# Side-chain replacements in a minibinder against a Chryseobacterium alpha/beta fold hydrolase

The starting design is a 66-residue minibinder that lays one strand alongside a strand of its target, an alpha/beta fold hydrolase from Chryseobacterium. Every structure and binding outcome described here is a computational prediction, not a measurement.

Target sequence: EKMVVASAFYKRSGMIDGFFEGMQEATFDTMPEPFKINFLNLNPDFSKLENLFDKDCKRMQTFEDWDDEVLTSVHSPVLFISGDKDVMKPEHTVAMWRLVKNSQLMILPATHGTYMMADFDGSMDVDLIDFTVKEIENFLNK

Starting binder sequence: LSEPEIEIPDDDGVPPFASIVIYLEDGNFVLEVYPPNSDKFVFRVVARSLREKLDTFREEFLEKKR

Folding the sequences together gives this model.
């Protein structure tokens, strides 16, 4: 069974400098407005949006490293994707790719998730997203 | 008729810092969103076309900006 793994990390040290410190200071007001709007389109309950933000921050604040064996035990074909300006360092995505023996790597000129979806300000790089989707389809259908 | 399906589990939507896993199941693309400390997804989408999902999402966003 093939899978695509996008914007993943497994160690705290793989995240950009200051990431976890920023998470401790993050508030609901720091959430980008386009993200809030998109959430409310799918779920118009504003209190759920606040709850999502609080839960996500808490999960990141309490994140604990995973052992390398979680990755080295994967024998299924994997395609790793991340942005070169993502929240994890490109070196971290490369390290995960090296640990999964049957894997391929795509590091794209993008920020977190913007190779597949709208940026926080609502802008979309449609050509990049089309490229990413086509590569995902090619990988999974091979 | 092929329409995307969205499953939203007990968690309140898609966290912005989650990892995404995509695979095929019965000819459909399945996208699962995993928080970093969990082996359970918090958001799951099944779609016949990933591009069609993106087109629908973009139109909804543009309509809300007016």

In the binder's second strand, I20 and I22 form backbone hydrogen bonds with target A6 and V4. The preceding loop sets P15, P16 and F17 against target helices, while binder D11 and D12 form salt bridges with target K55. Binder L24, F29 and L50 cover the target's C-terminal helix. Each mutant is made from, and compared with, the baseline, meaning the best design so far.

## F29Y

Binder F29, in the third strand, rests against target E137 and L140. The tyrosine mutant outperforms the starting design in silico and becomes the baseline. The ring keeps both contacts and adds a hydrogen bond to target N141, so the hydroxyl probably helps by finding a polar partner without sacrificing packing.

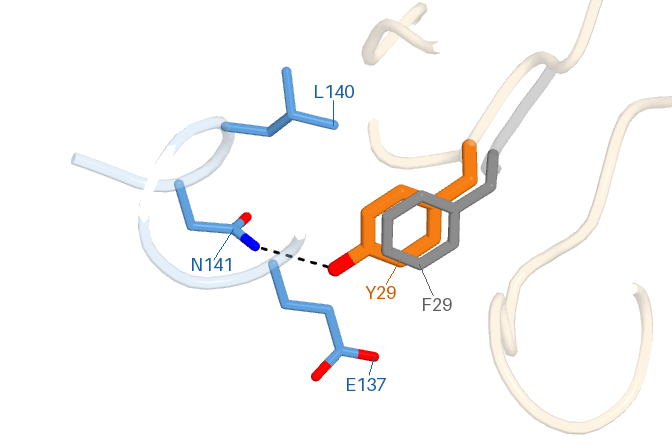
F29Y beside target E137, L140 and N141, with the old side chain gray, the new one orange and target residues blue. In every panel, a dashed line is a polar contact in that particular model; some don't hold up in repeat predictions, and the text doesn't count them.

## K65R

K65, in the binder's helix, only grazes target N43 and K48. Arginine leaves predicted binding essentially unchanged and is not kept. It finds no stable partner on the target.

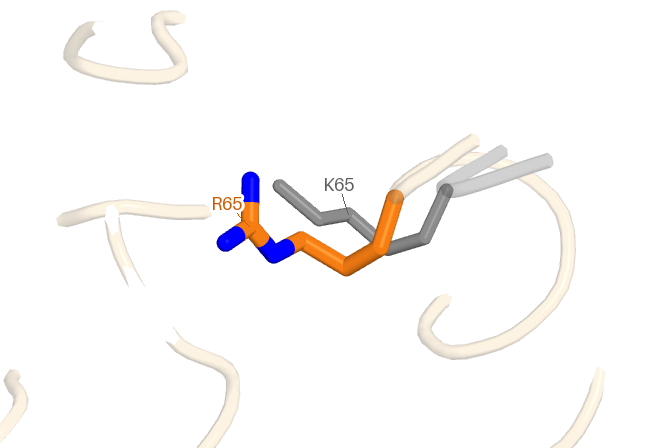
K65R, with no target residue close enough to draw.

## L62F

The binder's helical L62 lies against target F39 and L42. With phenylalanine, the mutant performs much like the baseline in silico, so leucine stays. The ring additionally reaches target F35 and N38, but leucine may already cover this largely hydrophobic patch adequately.

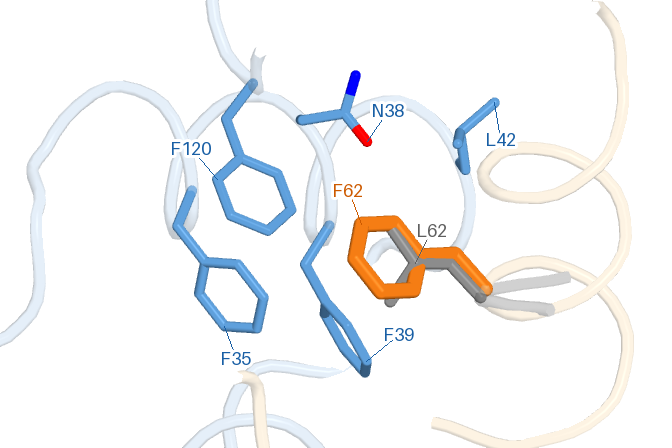
L62F with target F35, N38, F39, L42 and F120.

## P16Y+N37L

Both binder positions lie in loops. P16 touches target D56 and hydrogen-bonds through its backbone to H112; N37 touches target F63 and bonds to the T62 backbone. The pair is expected to leave affinity about the same and is set aside.

Y16 reaches target P32, F35 and F120, and L37 meets target F9, Y10, F63 and W66. Losses elsewhere, including binder D11's salt bridge, may offset this added hydrophobic contact.

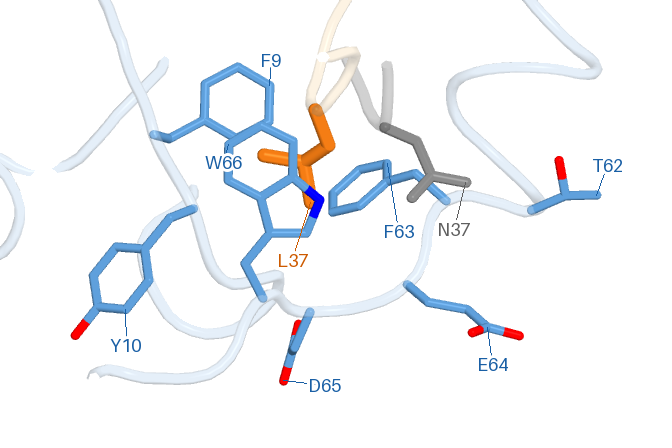
N37L with target F9, Y10 and T62 through W66.

## P16M+R58Y

Binder P16 contacts target D56 and H112, while the helical R58 lies against target M117 and F120 and bonds to the A118 backbone. This mutant is a better predicted binder, and both replacements carry forward.

M16 nestles among target M31, F35, D56 and F120 and adds a backbone hydrogen bond to D56. Y58 retains only M117, and binder D11 loses its bonds to target K55. Flexible methionine plausibly fills the hydrophobic site better than proline, but neither replacement can be credited alone.

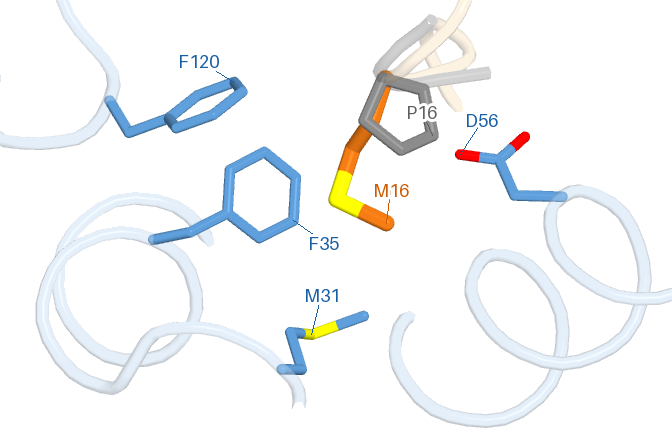
P16M with target M31, F35, D56 and F120.

## K65R

In this baseline, binder K65 still brushes target N43 and K48. The arginine mutant is a comparable predicted binder, and lysine remains. Arginine skims the same residues, and binder D11 regains its salt bridge to target K55 without evident benefit.

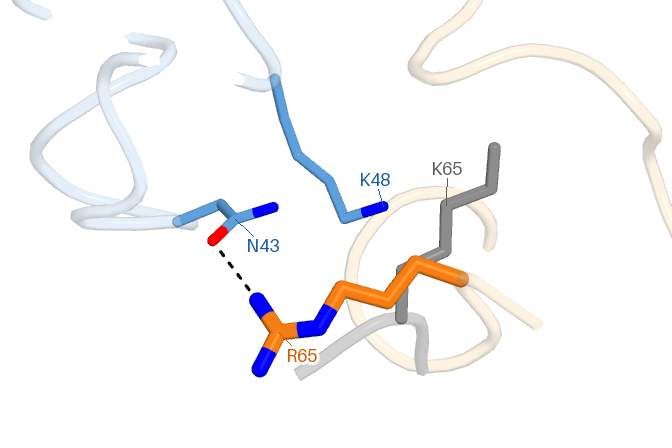
K65R with target N43 and K48.

## A18T

Binder A18, just before the second strand, makes marginal contact with target S7 and H112. Threonine makes no appreciable difference in silico and is dropped. Its hydrogen bond to target H112 uses the backbone, suggesting that the side chain itself adds little.

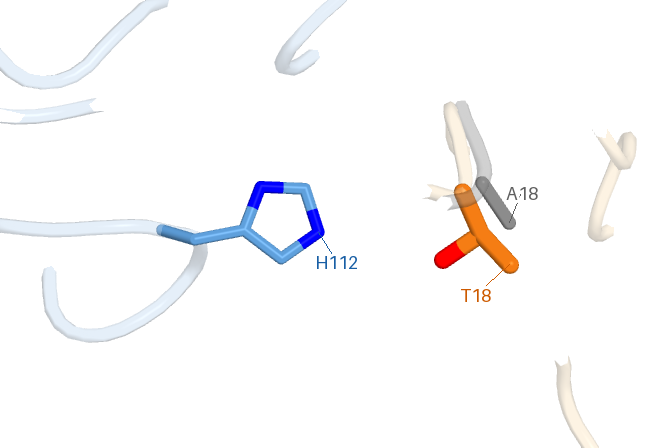
A18T with target H112.

## K53A

K53, in the binder's helix, has no persistent contact with the target. Alanine is expected to enhance affinity and joins the baseline.

A53 makes no lasting contact either. Nearby, binder L50, L54 and Y58 gain contacts with target E137, M116 and A118, respectively, while binder F17 and I20 lose some packing. Small, helix-favoring alanine may let the helix settle differently, though the contacts offer no direct explanation.

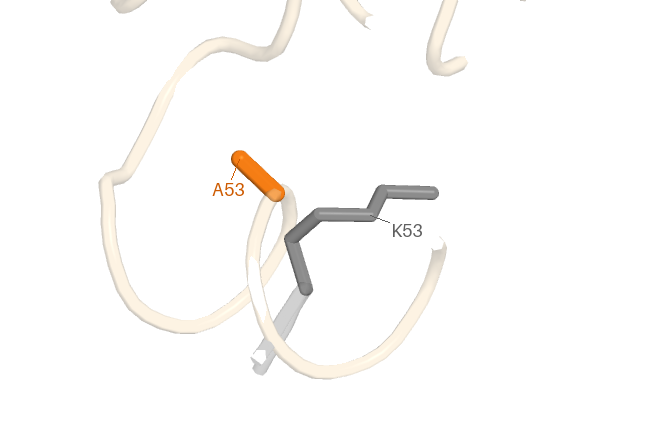
K53A, with no target residue near enough to show.

## D11Q

In the current baseline, binder loop residue D11 again forms a salt bridge with target K55. Glutamine roughly matches it in silico, so aspartate stays. Q11 has no lasting target contact, which suggests that this salt bridge is dispensable, perhaps because binder D12 also pairs with K55.

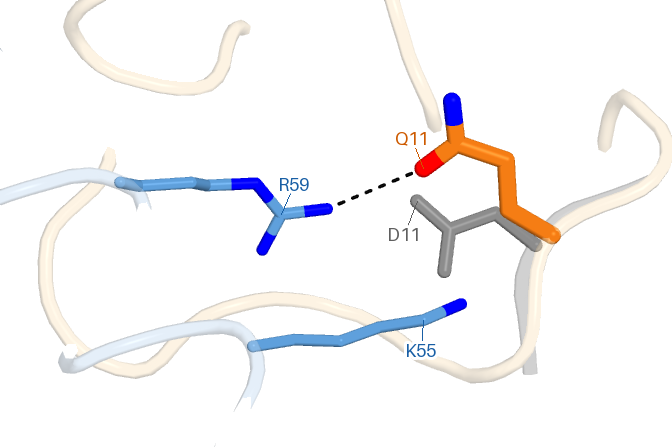
D11Q with target K55 and R59.

## K65R

Binder K65 now makes only glancing contact with target L42. The arginine mutant outperforms the baseline in silico and replaces it.

R65 lightly brushes target N41 through P44, while binder M16 gains packing against target D56 and loses its bond to H112. These contacts do not clearly explain the gain. Because the same replacement is neutral in earlier baselines, its effect may depend on the surrounding sequence or pose.

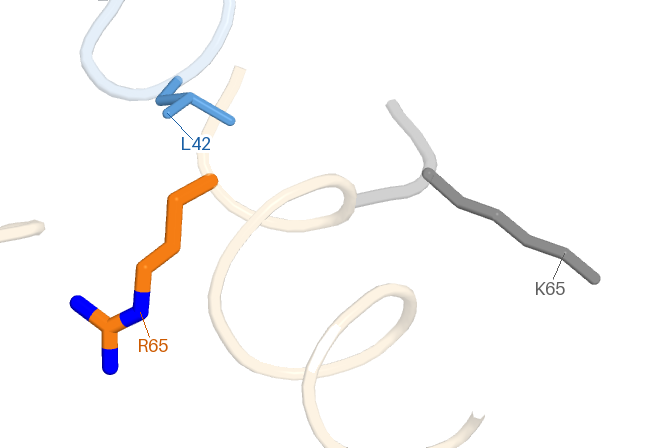
K65R with target L42, the old binder overlaid on the new pose.

## A18L

Binder A18 sits at the fringe of target S7 and H112. Leucine yields neither a better nor a poorer predicted binder and is not adopted. It bonds through its backbone to H112 and touches target M117, while binder V14 loses contact with target L42, possibly an even trade.

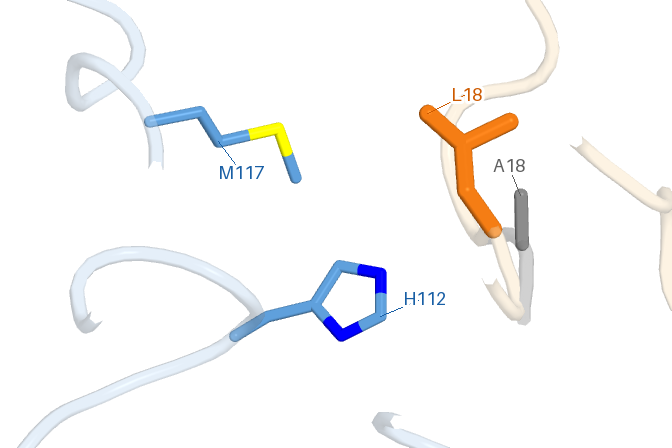
A18L with target H112 and M117.

## I20R

Binder I20 pairs its strand backbone with target A6 and leans on target M116. Predicted affinity holds about level with arginine, and isoleucine is retained. The backbone pairing survives, and binder I22 takes over the M116 contact, which may explain why a charged side chain is tolerated.

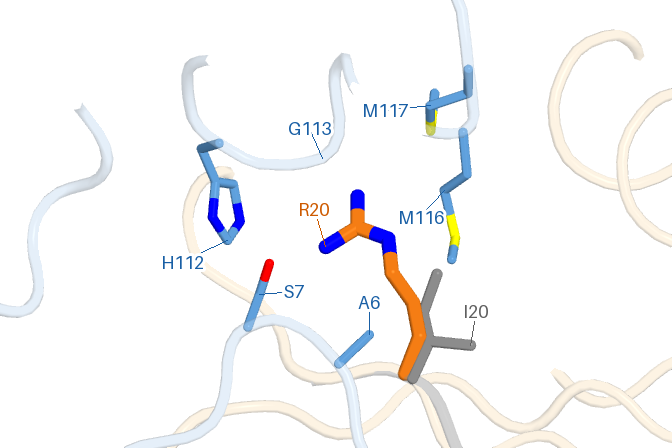
I20R with target A6, S7, H112, G113, M116 and M117.

## A18E+Y23T

Binder A18 scarcely reaches target S7 and H112, and Y23, in the second strand, rests on target M3. The mutant ties approximately with the baseline in silico, and neither replacement is kept. E18 makes the backbone bond to H112 seen with threonine and leucine. T23 still touches M3, so that contact apparently needs no aromatic ring.

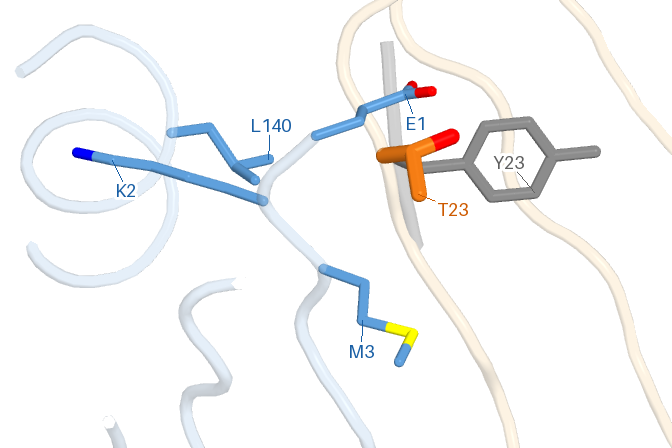
Y23T with target E1, K2, M3 and L140.

## V14P+Y58R

Binder V14, in the loop, contacts target L42, and the helical Y58 contacts target A118. Little change in affinity is expected, and the baseline stands. P14 merely grazes target L52, and R58 has no stable partner, suggesting that neither original contact is essential.

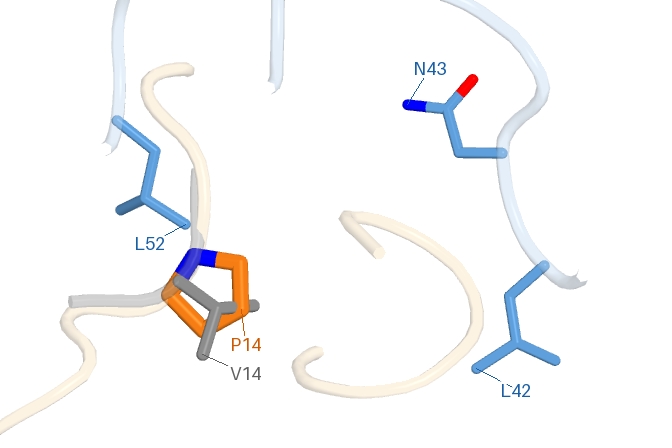
V14P with target L42, N43 and L52.

## V14I+P35Y

Binder loop residues V14 and P35 lie against target L42 and R59, respectively. This mutant is a similar predicted binder and is not carried forward. I14 only skims target L52 and D56, while Y35 keeps the R59 contact. The extra bulk seems to find little new surface to cover.

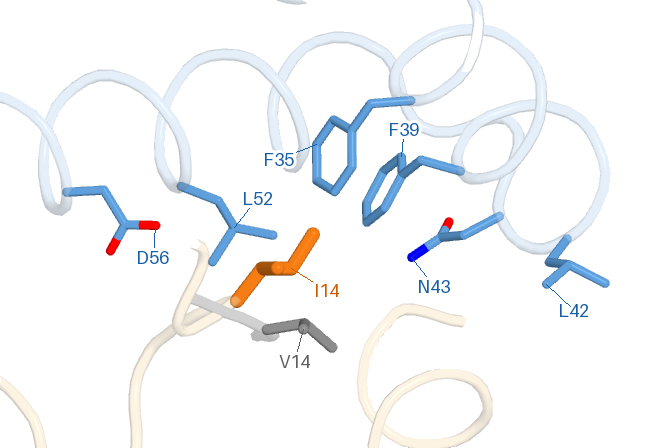
V14I with target F35, F39, L42, N43, L52 and D56.

## D12V+A18S

In the binder's loop, D12 forms a salt bridge with target K55, and A18 lightly touches target S7 and H112. The combination is neutral in silico, leaving the baseline in place. V12 loses the target contact, and S18 bonds through its backbone to H112. The salt bridge may be worth little, or the changes may cancel.

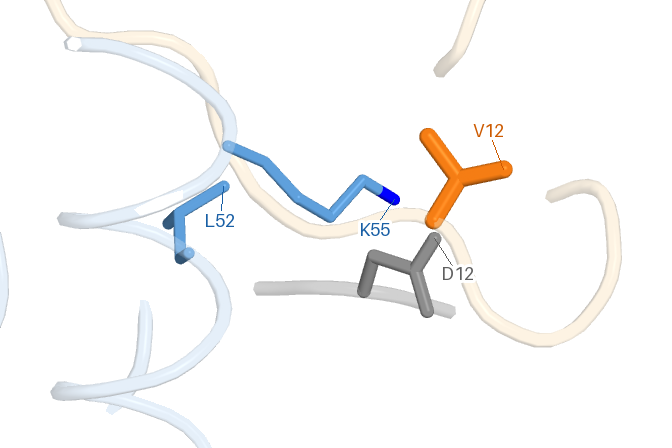
D12V with target L52 and K55.

## P16M+F29Y+K53A+R58Y+K65R

The best design of the series carries these five replacements. It is a far better predicted binder than the starting design, and its interface is modelled with confidence.

Final binder sequence: LSEPEIEIPDDDGVPMFASIVIYLEDGNYVLEVYPPNSDKFVFRVVARSLREALDTFYEEFLEKRR

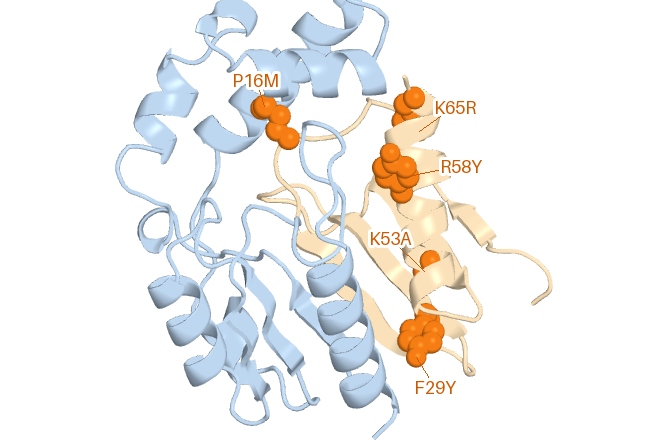
The final complex, with the target pale blue, the binder pale orange and side chains that differ from the start as orange spheres.

The predictions favor a binder whose strand pairs with target V4 and A6 through the backbone of positions 22 and 20, with hydrophobic packing on either side. Binder M16 lies against target F35 and F53, and F17 against target F19 and V87. Binder I22, L24 and L50 cover the target's C-terminal helix, where position 29 is well served by an aromatic ring that can also hydrogen-bond to target N141.

Methionine at binder position 16 is favored together with tyrosine at 58, although the reversion within V14P+Y58R has no evident predicted cost. Alanine at 53 appears to help indirectly, and arginine at 65 helps only in the baseline containing that alanine.

No mutant plainly underperforms in silico, so the main thing to avoid is treating every added contact as a gain. Extra bulk at binder positions 14, 35 and 62 and varied side chains at 18 bring no predicted advantage in the mutants tried. Nor should a design rely on either individual salt bridge to target K55, since mutants lacking one or the other fare about equally well in the predictions.